# Shaping a minibinder against a MoaD/ThiS family protein

This site on a MoaD/ThiS family protein posed a mixed chemical problem. Its strands presented hydrophobic side chains among charged ones and ended in a glycine-rich tail that offered little besides backbone. A binder had to cover the greasy surfaces without stranding polar groups away from water.

Target sequence: MRVKVSMVGLLEGVLPAGKDVIEAESMTVGGVLDTLVMRYGSIAADKLRDGTDLREGLSLLVNGRNVLSLPDKFQTKLEDGDEIVITVRVSGG

Starting minibinder, 78 residues: SLFPGQTVVRATLRPAGDGSGDWILLIEFDPEDAPDPEFANPAYLVAERSAMRRFERLIRARDYDGVLRLFDELVARQ

In silico complex, binder last:
Amino acid sequence: MRVKVSMVGLLEGVLPAGKDVIEAESMTVGGVLDTLVMRYGSIAADKLRDGTDLREGLSLLVNGRNVLSLPDKFQTKLEDGDEIVITVRVSGG
Amino acid sequence: SLFPGQTVVRATLRPAGDGSGDWILLIEFDPEDAPDPEFANPAYLVAERSAMRRFERLIRARDYDGVLRLFDELVARQ
Repeated sequence: MRVKVSMVGLLEGVLPAGKDVIEAESMTVGGVLDTLVMRYGSIAADKLRDGTDLREGLSLLVNGRNVLSLPDKFQTKLEDGDEIVITVRVSGG
Repeated sequence: SLFPGQTVVRATLRPAGDGSGDWILLIEFDPEDAPDPEFANPAYLVAERSAMRRFERLIRARDYDGVLRLFDELVARQ
């Protein structure tokens, strides 16, 4: 199974070119975050997480839908070719 | 820039539809700039309701470089 990851905004420098591909036999959305932290270390952890939660001010989209709107949220099982986008939510002030 | 070497040909806004009041900003690139075929076109960005009208004005004006500049500006202020 291959899952595509893109990061947009203040997350530059976490992933090479802001993109990565994660290969696994089985993976949840939370598993993607764990994998990114494992691959890229404490810089990724600091930018992506607040404790075990996604850092406030970020959105994580699974195939264009906010993970928090999905029934299983971060436990959502991913399928081959799924796309994860992690981005800063921007405010007009 | 967020998408160096890529030309934006269309940008659209839709409500996120998840009760947050957020808007999804969809960015479509010129296929001649050959975005990585493994990654999506369009790109997905997220704007809170408070920023929606600024993006909408730029989209109506077809100022797609302005859309990207506004997103960068707002990210930098976070």

All structures and outcomes here were computed, and none was measured in an experiment. Each round mutated the working design, the best so far, and was compared with it. Target residues are always marked as such; all others belong to the binder.

## The binder's strands and nearby loops

Round 1 made E48D in a loop. The glutamate had lain along target R89, V90 and S91, forming a salt bridge with the first and hydrogen bonds with the others. With E48D in place, predicted binding was stronger, and the mutation was kept. Aspartate gave up the salt bridge, retained the hydrogen bonds and added one to the backbone of target G92, while the backbone of Y44 bonded to target T87. The shorter side chain probably fitted the tail better.

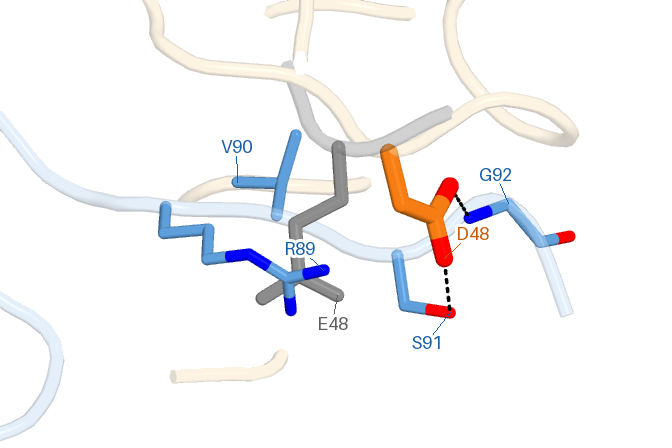
E48D beside target R89, V90, S91 and G92, with the old side chain gray, the new one orange and target residues blue. Dashes in these pictures mark polar contacts in a single prediction; a bond that most other predictions lack is treated as absent in the text.

Round 2 tried A40S at a loop position without lasting target contact. The predicted verdict was neutral for binding, so alanine stayed. Serine only grazed target E83, apparently too lightly to matter.

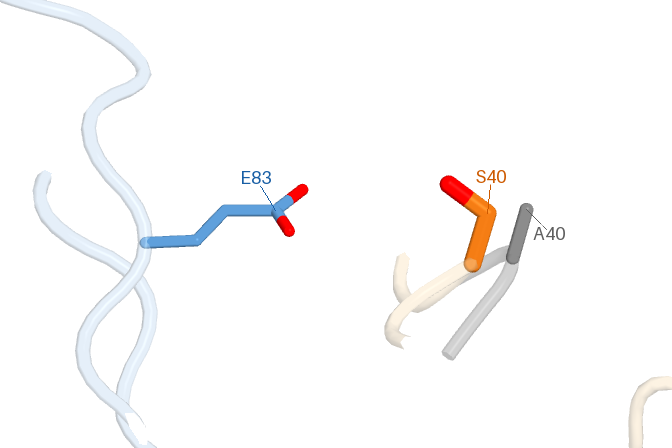
A40S with target E83.

Round 3 made A47G in the third strand, where alanine had brushed target V90. Modelled binding moved sharply downward, and the mutation was discarded. No reliable bound structure emerged. Glycine, flexible and without a side chain, may have loosened the strand.

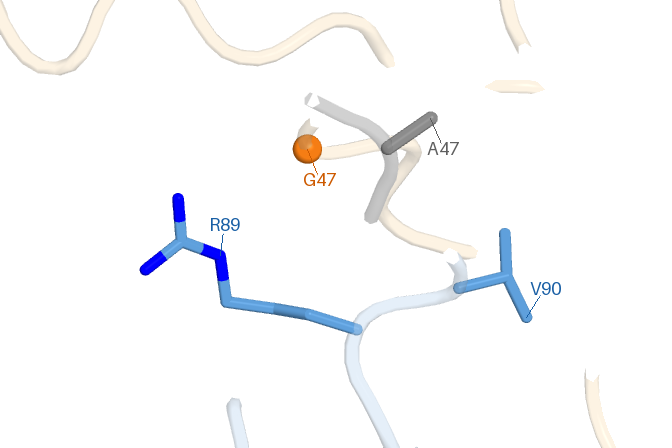
A47G with target R89 and V90.

In round 4, R14Q replaced a first-strand arginine hydrogen-bonded to the backbone of target G64. With glutamine there, predicted binding was about the same, and arginine remained. Glutamine found no steady partner, suggesting that the bond had contributed little.

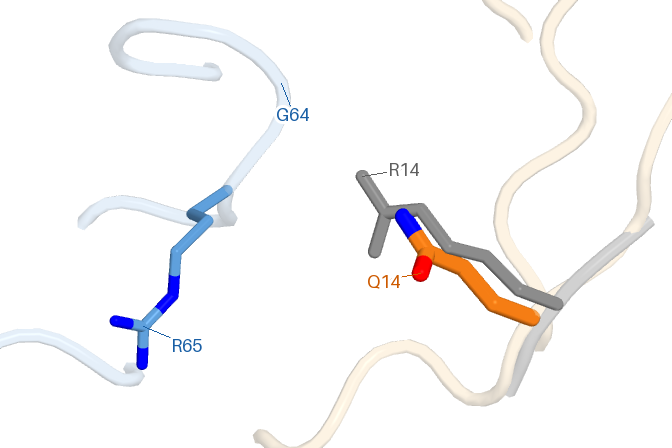
R14Q near target G64 and R65.

Round 5 tested L45W in the third strand, where leucine had nestled against target V88 and V90. The variant was predicted to destabilize binding and was dropped. Tryptophan merely skimmed target V8, T87 and V88, and R54 lost its hydrogen bond to target G92. The ring was probably too bulky to sit as leucine had.

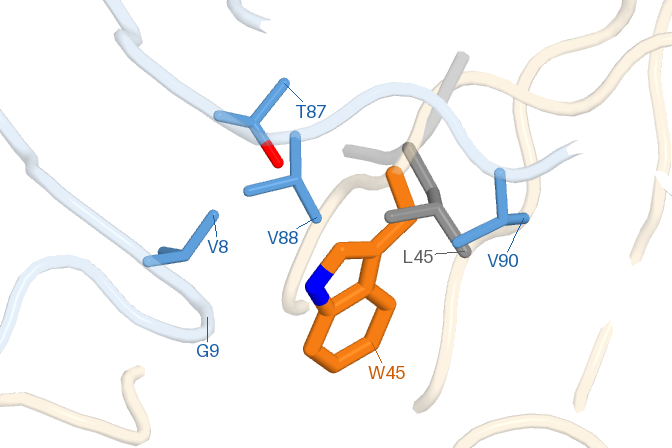
L45W among target V8, G9, T87, V88 and V90.

Round 6 made D48N at the aspartate bonded to target V90, S91 and G92. Computed binding moved neither up nor down, so aspartate stayed. Asparagine reproduced its contacts, implying that length and hydrogen bonding mattered more here than charge.

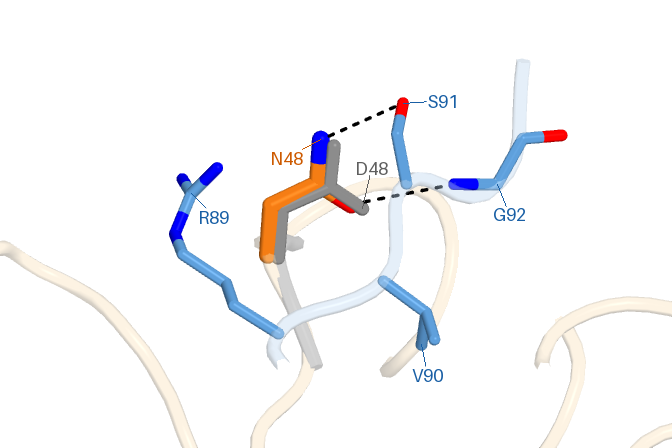
D48N beside target R89, V90, S91 and G92.

## The helices, the binder's end and the third strand

Round 7 placed R77Q in the second helix, at a residue with no persistent target contact. Predicted binding with R77Q matched that of the working design, which was retained. Glutamine likewise stayed clear of the target.

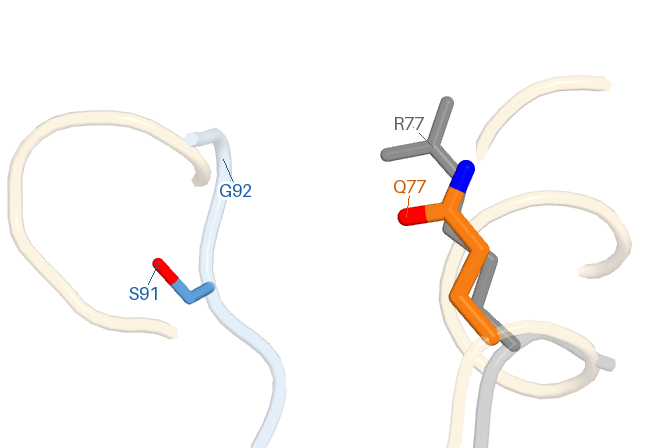
R77Q near target S91 and G92.

Round 8 combined A40S+A47V; the first alanine had lacked a partner, and the second had lightly touched target V90. The computed verdict was neutral, and neither mutation was kept. Serine made no steady contact, while valine packed against target V90 and A51 lost contact with target S91. Gain and loss may have cancelled.

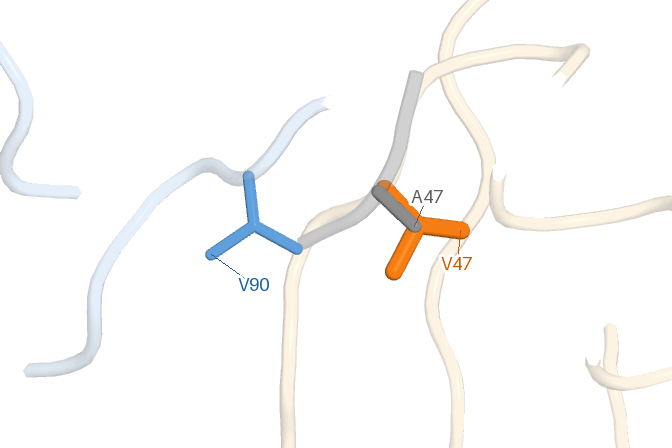
A47V with target V90.

Round 9 made Q78L at the binder's last residue, which had grazed target R89 and V90. Modelled binding held level, so glutamine stayed. Leucine settled against target L10 and V88, but new packing at a potentially mobile chain end may have been worth little.

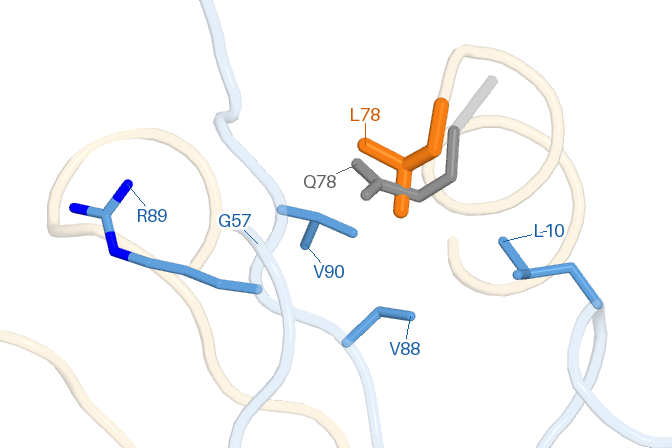
Q78L among target L10, G57, V88, R89 and V90.

In round 10, R54L replaced a first-helix arginine hydrogen-bonded to the backbone of target G92. With leucine in place, expected binding was about as strong, and arginine was retained. Leucine only brushed that glycine; the lost bond had perhaps offered little advantage over bonding to water.

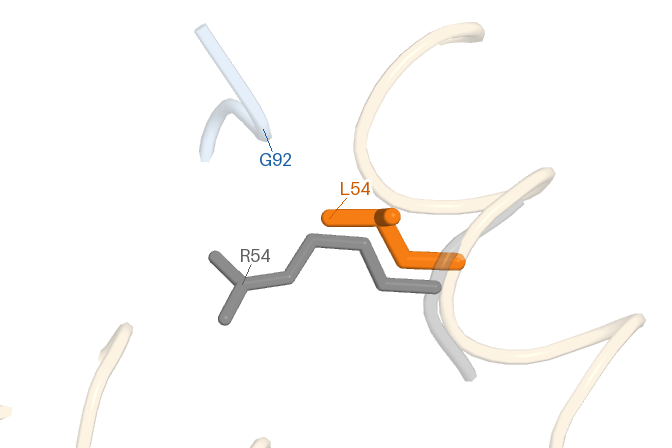
R54L with target G92.

Round 11 paired Y44R+Q78Y. The third-strand tyrosine had covered target L61, G64 and V85 and bonded through its backbone to target T87, while the glutamine had skimmed target R89 and V90. The pair was predicted to be destabilizing for binding and was set aside. R44 kept the backbone bond and most packing, left target G64 and formed a salt bridge with target E83. Y78 lay against target L10, G57 and V88, hydrogen-bonding to the glycine's backbone. Losing the ring at position 44 may have outweighed these gains, though neither mutation was tested alone.

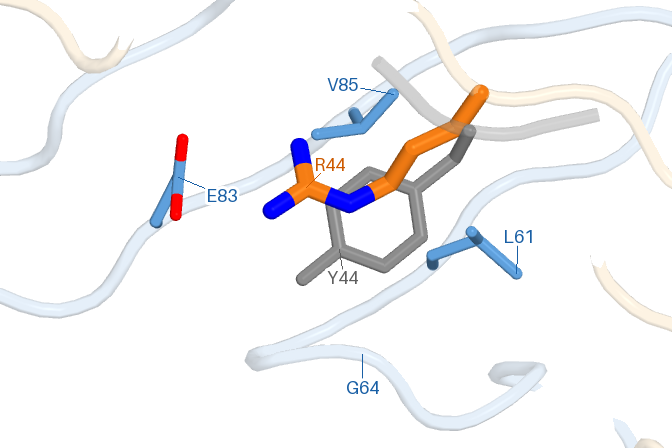
Y44R among target L61, G64, E83 and V85.

## Along the third strand

Round 12 made P42R+A47V. The proline had had no regular partner, and the alanine had just reached target V90. Per the model, binding moved far upward, and both mutations entered the working design. R42 formed a salt bridge with target E83, and V47 packed against target V90, although A51 lost contact with target S91. Replacing proline may also have regularized the strand. Since A47V had been neutral alongside A40S, the gain plausibly involved P42R, alone or in cooperation with valine.

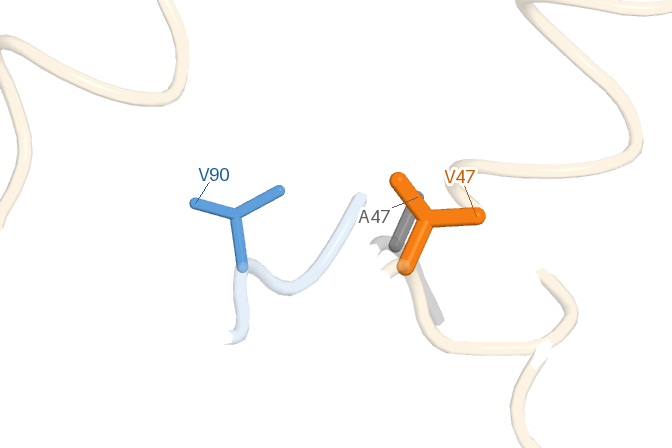
A47V beside target V90.

Round 13 tried V47N at the valine now resting on target V90. With asparagine there, predicted binding was far weaker, and valine stayed. The complex could not be modelled confidently. Asparagine is near valine in size, so its polarity or weaker preference for strands was the likelier cause.

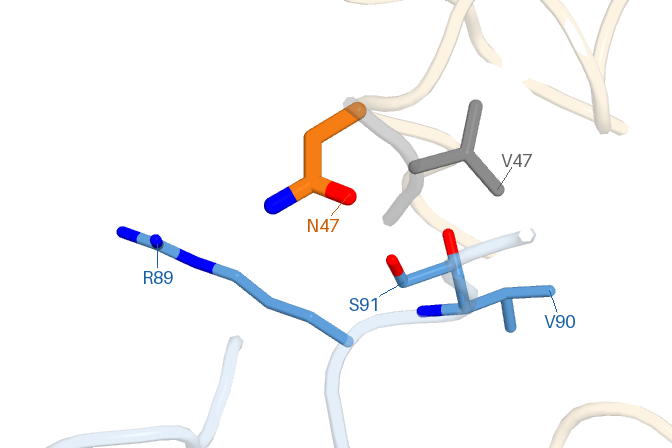
V47N with target R89, V90 and S91.

## The second strand and surrounding positions

Round 14 combined G17E+S50D. The loop glycine had grazed target S69; the first-helix serine had touched target G92 and hydrogen-bonded to the backbones of target G92 and G93. The predicted verdict was neutral, and neither mutation was adopted. E17 still grazed target S69, while D50 kept the packing without the bonds, which were apparently dispensable in this pair.

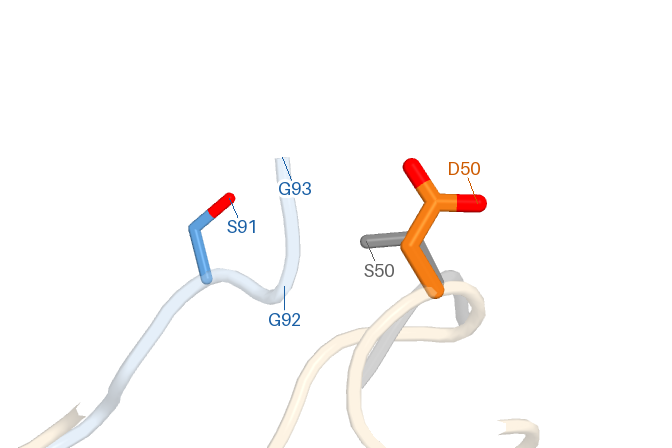
S50D beside target S91, G92 and G93.

Round 15 tested I24T+Q78Y. The second-strand isoleucine had leaned on target L61, while the glutamine now contacted target V90 and bonded to the backbone of target R89. Computed binding neither rose nor fell, leaving the working design unchanged. T24 scarcely reached target L61, and Y78 spread over target L10, G57, V88 and V90, again bonding to the glycine. V47 lost its packing on target V90, so the pair may simply have traded contacts.

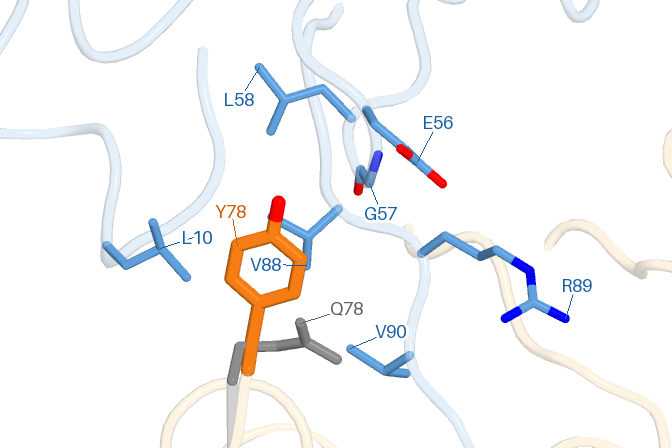
Q78Y among target L10, G57, V88, R89 and V90.

Round 16 made I24E at the same isoleucine over target L61. With glutamate in place, predicted binding was much the same, and isoleucine stayed. E24 lightly touched target L61 and G64. D18 left target N66 and S69 for a salt bridge with target R89, which also gained a hydrogen bond from S20. This loop shift may have offset the lost packing.

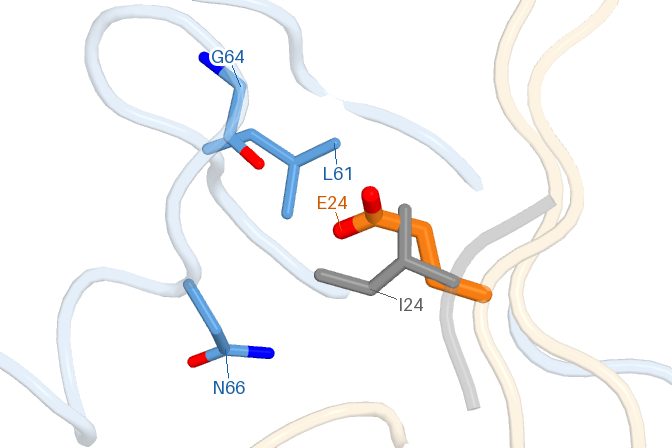
I24E near target L61, G64 and N66.

Round 17 paired D22Y+V47K, replacing a loop aspartate salt-bridged to target R89 and the valine against target V90. The modelled verdict was strongly destabilizing for binding, and both were discarded. No trustworthy bound structure was available to explain it. A charge at position 47 was a plausible cause, but so was losing the salt bridge.

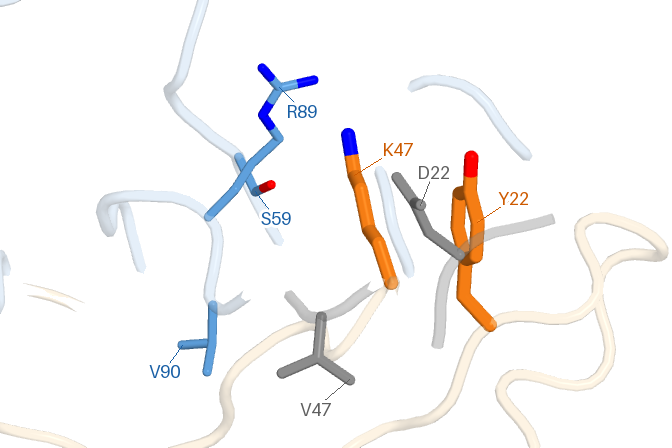
V47K and D22Y with target S59, R89 and V90.

Round 18 made L26K+V47A. The second-strand leucine had made no steady target contact, whereas the valine had pressed on target V90. Predicted binding fell steeply, and the pair was rejected. K26 found no partner; A47 touched target R89 and formed a backbone hydrogen bond with target V90, while S50 lost its bonds to the tail. Earlier designs had tolerated A47, so lysine may have disturbed the binder's fold, but the two effects were not separated.

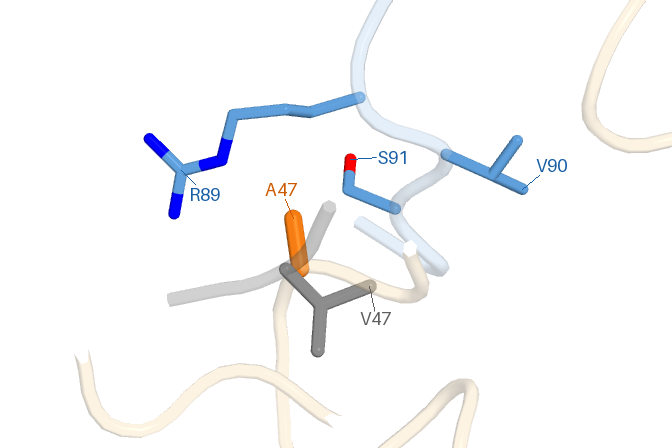
V47A with target R89, V90 and S91.

## The interface as a whole

The best design carried P42R+A47V+E48D and was predicted to bind far better than the start, with a confidently modelled interface.

Final sequence: SLFPGQTVVRATLRPAGDGSGDWILLIEFDPEDAPDPEFANRAYLVVDRSAMRRFERLIRARDYDGVLRLFDELVARQ

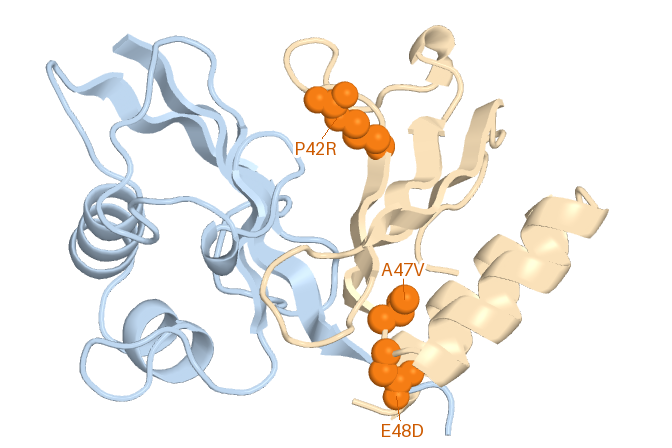
The final complex, with the target pale blue, the binder pale orange and side chains that differ from the start as orange spheres.

The predictions favored an interface built on the binder's third strand and the residue after it, with backbone hydrogen bonds to target T87, V88 and V90. They favored an aromatic Y44 over target L61 and V85, followed by moderately sized hydrophobic side chains at L45, V46 and V47, although V46 was never varied. At one end, R42, introduced together with V47, met target E83. At the other, a short polar residue at 48, aspartate or asparagine, suited the target's tail.

Peripheral hydrogen bonds and extra packing at the binder's end made little predicted difference. The changes to avoid, by these predictions, were tryptophan at 45, glycine or asparagine at 47, and the pairs Y44R+Q78Y, D22Y+V47K and L26K+V47A, all of which altered that central strand.